Nanobody substitutions against a PIN domain-containing protein

The target is a PIN domain-containing protein from Actinomycetes: MLLDTHALLWLATDDDRLGPRSRARIAEAPRVHYSAVSISEIVIKHMLGRIDLPGGDRFPEVFAQMGLVELPFTSRHANALREEPELARRDPFDRFVLAQSFADGMPLLSADRALLELGRTWVHDARA

The starting nanobody, numbered sequentially along its chain, is: QVQLVESGGGLVQPGGSLRLSCAASGRTFGYWYMNWVRQPPGKGLEWVSGISPSGKYPTYADSVEGRFTIIRDNDKKMVYLQMTSLKTEDTAVYYCAKGLRFYTIRGGGYEGQGTQVTVSS

Backbone model:
């Protein structure tokens, strides 16, 4: 299972916005991944003054310390962006994470309405 | 490195109660998902209970829900398992483990020797 950036942040901070069904999916999943792309997004938002780094001086190692597995972003993941042409003008971080989930055959836990509205059977609402 | 030390096991009659303790070390305790995992005699690892970093979200295996309670104290770096209405099938070595549920049942996140619980007439 792959988490988008919001689901990752909510898990790491015990935020109530991560819904009970999503917490159950994470608890029962064989492996829970975070994307290297989400690390980039968090760093950028931090540099813009929008968020504190999860784990402070333990960032980004805090995610591995929680038992999450990093998913590197590869050229195969990048090429999978071609499968969702409707998203060409959307925020790139969410598109990259969706492309990874498709290319690797992973369920995606997402809070992004645009991704959820695509109706993909493997994309689940993080707020549920 | 986080070290985990389990204690509080013992011999108890069916229907009895025990409280297991897990003493943790290290500055990262407050970031870990914490779990209790058990190994019954001659069997593989079985996940029992887990608790989120803040303590807000406890979870339980179906076999123990309603009988066991997991609690954490981040100030003291402790995890507890309050067990009640114990059954003979609860007999196992109990381990405290860090990480998400599935990681722990693969043998990940253990650093202690466990504590023996024996439920017998």
């Amino acid at each position: 299972m792959l988490l988008d950036t919001h689901a990752l942040l909510w898990l790491a901070t015990d935020d109530d916005r991560l819904g009970p069904r999503s917490r159950a999916r994470i608890a029962e999943a064989p492996r829970v991944h975070y994307s290297a792309v989400s690390i980039s997004e968090i760093v950028i938002k931090h540099m813009l003054g929008r968020i504190d780094l999860p784990g402070g001086d333990r960032f980004p190692e805090v995610f591995a310390q929680m038992g999450l597995v990093e998913l590197p972003f590869t050229s195969r993941h990048a090429n999978a962006l071609r499968e969702e042409p409707e998203l060409a003008r959307r925020d790139p971080f969410d598109r990259f994470v969706l492309a990874q989930s498709f290319a690797d055959g992973m369920p995606l836990l997402s809070a992004d309405r645009a991704l959820l509205e695509l109706g993909r059977t493997w994309v689940h609402d993080a707020r549920a | 490195q986080v070290q985990l030390v389990e204690s509080g096991g013992g011999l108890v009659q069916p229907g009895g109660s025990l409280r297991l303790s897990c003493a943790a070390s290290g500055r990262t305790f407050g970031y870990w998902y914490m779990n209790w995992v058990r190994q019954p005699p001659g069997k593989g690892l079985e996940w029992v209970s887990g608790i989120s970093p803040s303590g807000k979200y406890p979870t339980y295996a179906d076999s123990v829900e309603g009988r066991f309670t997991i609690i954490r104290d981040n100030d003291k770096k402790m995890v507890y398992l309050q067990m009640t209405s114990l059954k003979t099938e609860d007999t196992a070595v109990y381990y405290c483990a860090k990480g998400l549920r599935f990681y722990t049942i693969r043998g990940g996140g253990y650093e202690g020797q466990g504590t023996q619980v024996t439920v017998s007439s």

Every structure and every effect on binding described here comes from computation, not from an experiment.

Step 1 introduces S52Y and R106D into the starting design, our first reference. Binder S52, in CDR2, hydrogen-bonds to target D14, while framework R106 lies near the like charge of target R31. Under this pair, predicted binding is worse. The variant cannot be placed reliably on the target, so no contacts explain the result, and the reference stands.

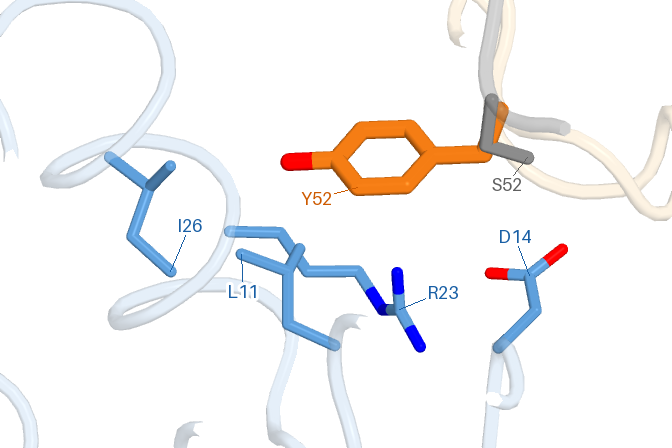
S52Y is shown with the old side chain gray, the new one orange, and target L11, D14, R23 and I26 blue. Each close-up shows one of several predicted models, with close polar atoms joined by dashes; the text follows the consensus of the predictions, so the two can differ.

Step 2 is W32L in CDR1, where the tryptophan rests against target Q65 and M66. The prediction: binding improves greatly over the reference. The leucine still meets Q65, while binder T28 gains a hydrogen bond to Q65, binder Y31 reaches target P54, and binder K56 bonds to the backbone of target D14. A smaller side chain probably lets the surrounding loops settle better. This variant becomes the reference.

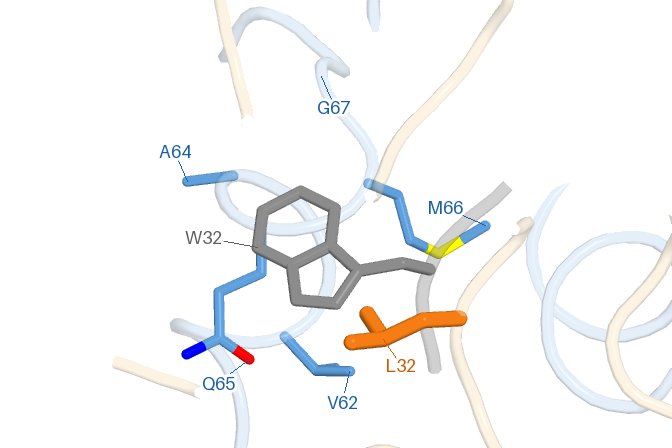
W32L is shown beside target V62, Q65 and M66.

Step 3 is R101Y in CDR3, where the arginine only grazes target A27 and E28. Here is what the substitution does: it sharply lowers predicted affinity. The tyrosine brushes A27 alone, and binder K56 loses its bond to the backbone of target D14. The arginine may offer an attraction to acidic E28 that needs little direct contact, and it stays.

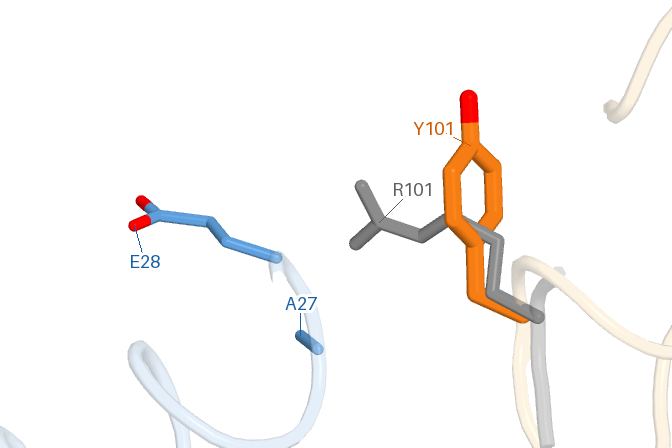
R101Y is shown near target A27 and E28.

Step 4 is S54K in CDR2. The serine lies against target D14 and hydrogen-bonds to it through both backbone and side chain. If lysine is introduced, binding is expected to improve. The side-chain bond disappears, but the backbones of binder G55 and K56 now also bond to D14. The loop seems to cradle this aspartate more fully, perhaps helped by the added positive charge. S54K joins W32L in the reference.

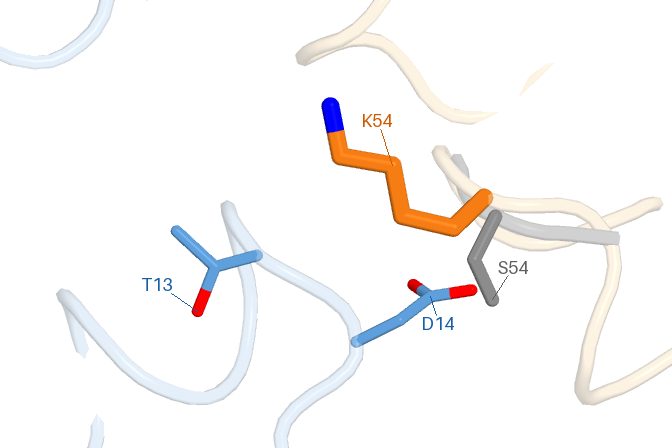
S54K is shown with target T13 and D14.

Step 5 combines L32Y and L100F. In the reference, binder L32 touches target Q65 and M66, while L100 in CDR3 sits among target I26, V32 and L68 and shares a backbone hydrogen bond with M66. Under these substitutions, modelled binding is far worse. The tyrosine keeps both partners; the phenylalanine reaches target L11 and G67 but loses V32 and the backbone bond. Rings may be too bulky here, though neither can be blamed separately. Both leucines stay.

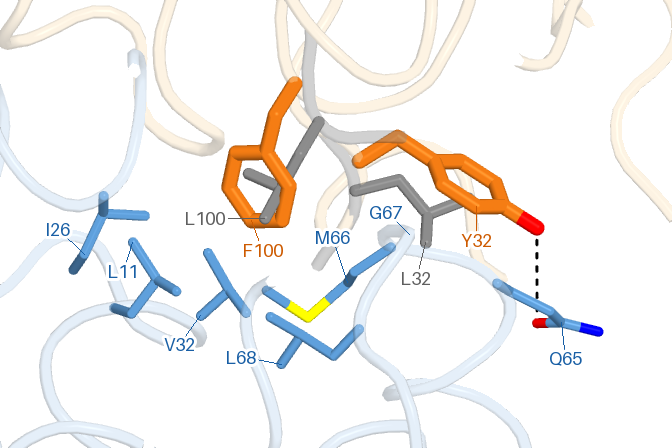
L32Y and L100F are shown among target I26, V32, Q65, M66 and L68.

Step 6 is Y31L in CDR1, where the ring lies across target P54, G55 and V62. The computed result: binding deteriorates versus the reference. Leucine keeps the latter two contacts but misses P54. Hydrophobicity alone appears insufficient where a long, flat side chain can span the patch, and the tyrosine is retained.

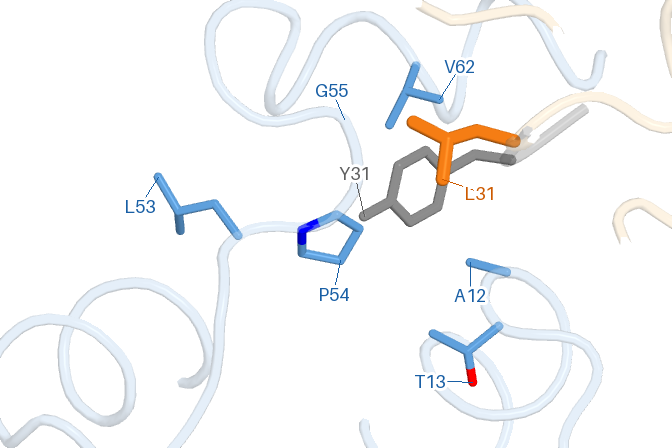
Y31L is shown against target P54, G55 and V62.

Step 7 is G99A in CDR3, where the glycine skims target Q65, M66 and G67. Adding this methyl group lowers predicted affinity. Alanine only brushes M66, and farther along the binder, F102 loses target A29 and R106 loses a hydrogen bond to the backbone of target P30. Even a small side chain may shift the loop, and the substitution is dropped.

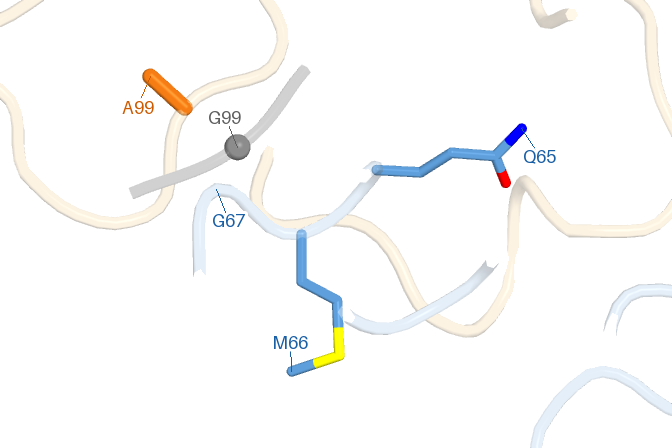
G99A is shown beside target Q65, M66 and G67.

Step 8, G99Y, replaces the same lightly contacting glycine. If tyrosine is introduced, binding is expected to weaken greatly. The ring meets target Q65 and G67, but binder L32 loses target M66, and binder L100 loses both target L68 and its backbone bond to M66. As with alanine, the likely lesson is that this position needs the small size or flexibility of glycine, which stays.

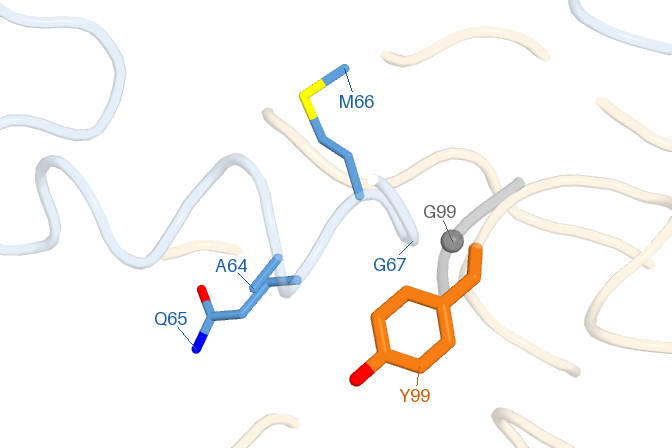
G99Y is shown with target A64, Q65, M66 and G67.

Step 9 pairs R27S and Y31H in CDR1. The arginine forms a salt bridge with target D57, and the tyrosine covers target P54, G55 and V62. Under this pair, predicted binding is worse. Serine gives up the bridge and merely grazes target R58; histidine bonds to the backbone of target G55 but misses P54. Either loss could matter, and neither substitution is kept.

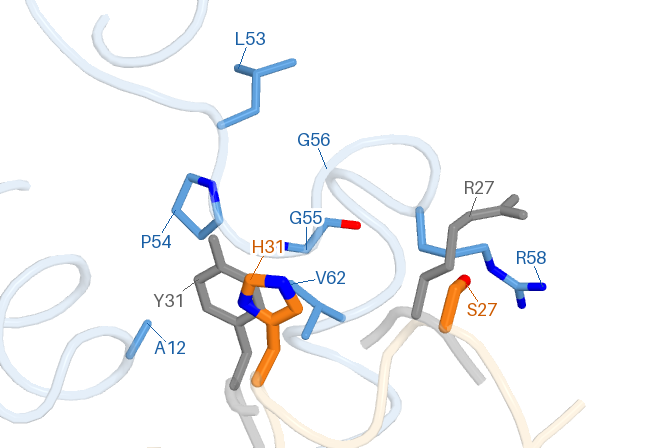
R27S and Y31H are shown near target P54, G55, R58 and V62.

Step 10 combines Y57E and L100F. Binder Y57, in CDR2, leans on target D14 and R23 and hydrogen-bonds to D16, while binder L100 contacts target I26, V32, M66 and L68. The prediction: binding deteriorates severely versus the reference. Glutamate makes a salt bridge with R23, but binder G55 and K56 lose their backbone bonds to D14. Phenylalanine keeps the M66 bond this time, yet again loses V32. An acid near two aspartates may unsettle CDR2, or the ring may fit poorly. The pair is set aside.

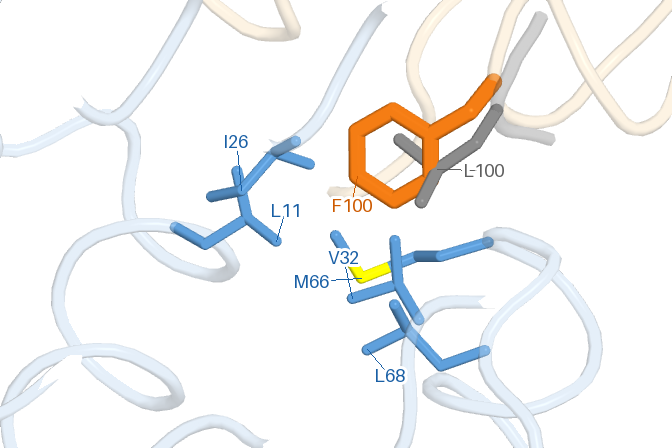
L100F is shown among target L11, I26, V32, M66 and L68.

Step 11 introduces P53R and K54N in CDR2. The proline touches target A12 and D14, and the lysine contacts D14, bonding through its backbone. Together, the substitutions greatly lower modelled affinity. Arginine adds hydrogen bonds to A12 and D14, and asparagine preserves the lysine's contacts, but binder G55 and K56 lose their backbone bonds to D14. The new bonds apparently cannot make up for the disturbed loop. The reference is unchanged.

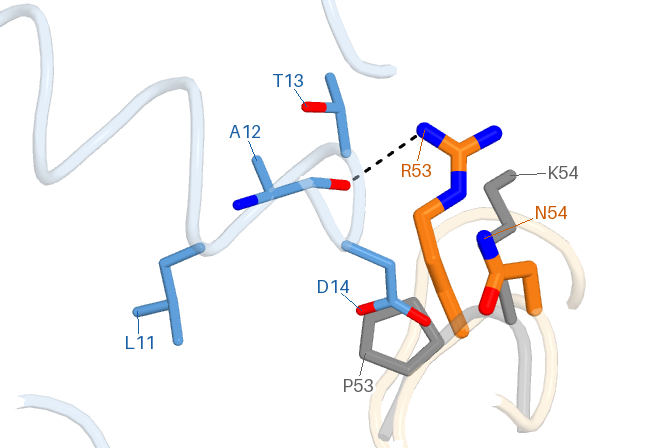
P53R and K54N are shown beside target A12, T13 and D14.

Step 12 is F102Y in CDR3, where the ring rests on target E28, A29 and P30. If the hydroxyl is added, binding is expected to stay about the same. Tyrosine retains A29 and P30 but not E28, suggesting that the exact fit matters little here. The reference keeps phenylalanine.

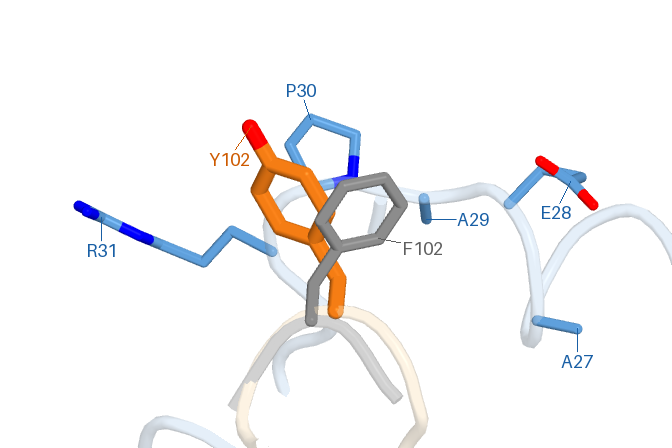
F102Y is shown against target E28, A29 and P30.

Step 13 combines G30F and F102E. Binder G30, in CDR1, has no lasting contact with the target, while binder F102 lies along target E28, A29 and P30. Under this pair, predicted binding is essentially unaffected. The new ring just brushes target A12, and glutamate keeps the partners of F102. Position 102 seems not to need an aromatic group, although opposing effects could cancel. The reference stands.

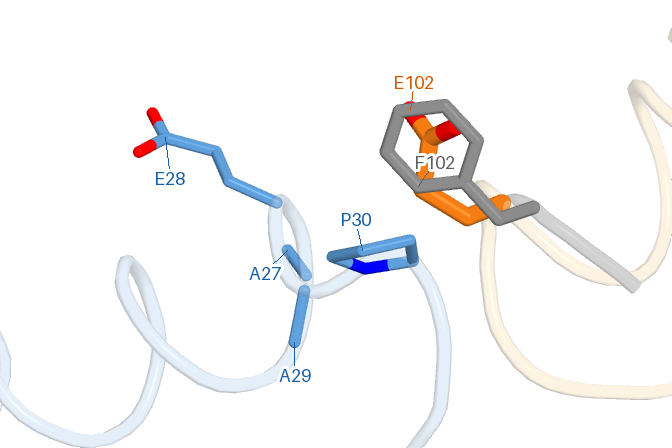
F102E is shown with target A27, E28, A29 and P30.

Step 14 is S52R, replacing the CDR2 serine that hydrogen-bonds to target D14. The computed result: binding deteriorates versus the reference. Arginine forms salt bridges with target D14 and D16, but it also approaches positively charged target R23, and binder G55 and K56 lose their backbone bonds to D14. Bulk and repulsion probably outweigh the new attractions. Serine stays.

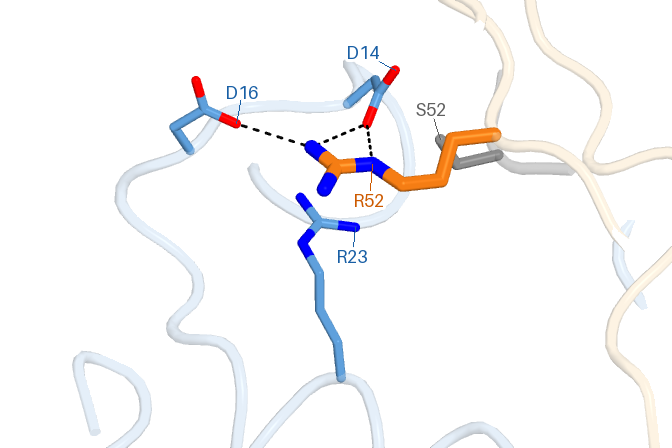
S52R is shown near target D14, D16 and R23.

Step 15 pairs Y33E with F102E. Binder Y33, in CDR1, touches target L11 and hydrogen-bonds to target R23; binder F102 covers target E28, A29 and P30. Here is what the pair does: it raises predicted affinity. Binder E33 makes no persistent contact, and E102 keeps E28 and A29, while binder R101 and R106 settle against target A27 and P30, respectively. Better seating around CDR3 may be responsible, but the contacts give no clear explanation and neither substitution is tested alone. Both enter the reference.

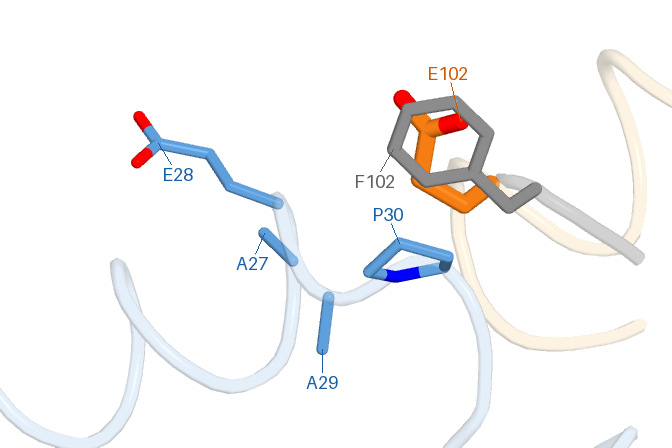
F102E is shown alongside target A27, E28, A29 and P30.

Step 16 is Y31D, at the CDR1 tyrosine spanning target P54, G55 and V62. If aspartate is introduced, binding is expected to weaken greatly. Of those partners only V32 remains; binder P53 also loses target A12, and binder K56 its bond to the backbone of target D14. A short, charged group presumably suits this nonpolar patch even less than leucine does. Tyrosine is retained.

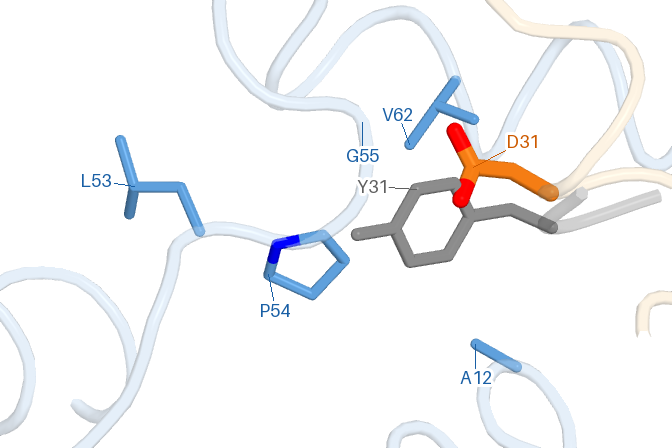
Y31D is shown beside target P54, G55 and V62.

Step 17 is P53A in CDR2, where the proline now rests against target A12. Under P53A, modelled binding is about the same. Alanine trades that contact for a backbone hydrogen bond to target D14, and the two effects may balance. The reference does not change.

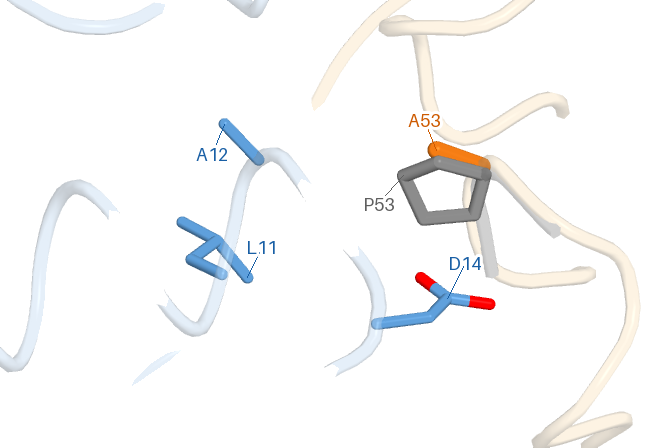
P53A is shown with target L11, A12 and D14.

The best design in the series is that of step 15, which carries W32L, Y33E, S54K and F102E and is predicted to bind far better than the start: QVQLVESGGGLVQPGGSLRLSCAASGRTFGYLEMNWVRQPPGKGLEWVSGISPKGKYPTYADSVEGRFTIIRDNDKKMVYLQMTSLKTEDTAVYYCAKGLREYTIRGGGYEGQGTQVTVSS

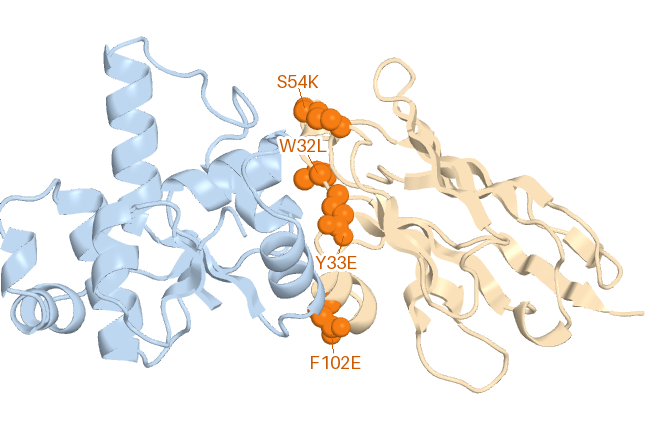
The whole final complex is shown with the target pale blue, the binder pale orange, and the side chains that differ from the start as orange spheres.

For this target, the predictions favor a binder that engages with all three loops. In CDR1, they favor tyrosine at 31 to span target P54, G55 and V62, and leucine rather than a large ring at 32, against target Q65 and M66. Binder R27 and T28 add polar links to target D57 and Q65. In CDR2, they favor a small serine at 52 and lysine at 54, with the binder backbone from 54 to 56 bonding to target D14, and binder K56 and Y57 engaging target D16.

In CDR3, the predictions favor glycine at 99, leucine at 100 against target I26, V32 and L68, and arginine at 101 near target E28. Binder position 102 is tolerant, with glutamate favored when paired with glutamate at 33, and position 53 accepts alanine. They disfavor shortening the side chain at 31, adding one at 99, and substitutions that pull the CDR2 backbone away from target D14, even when these bring a new salt bridge.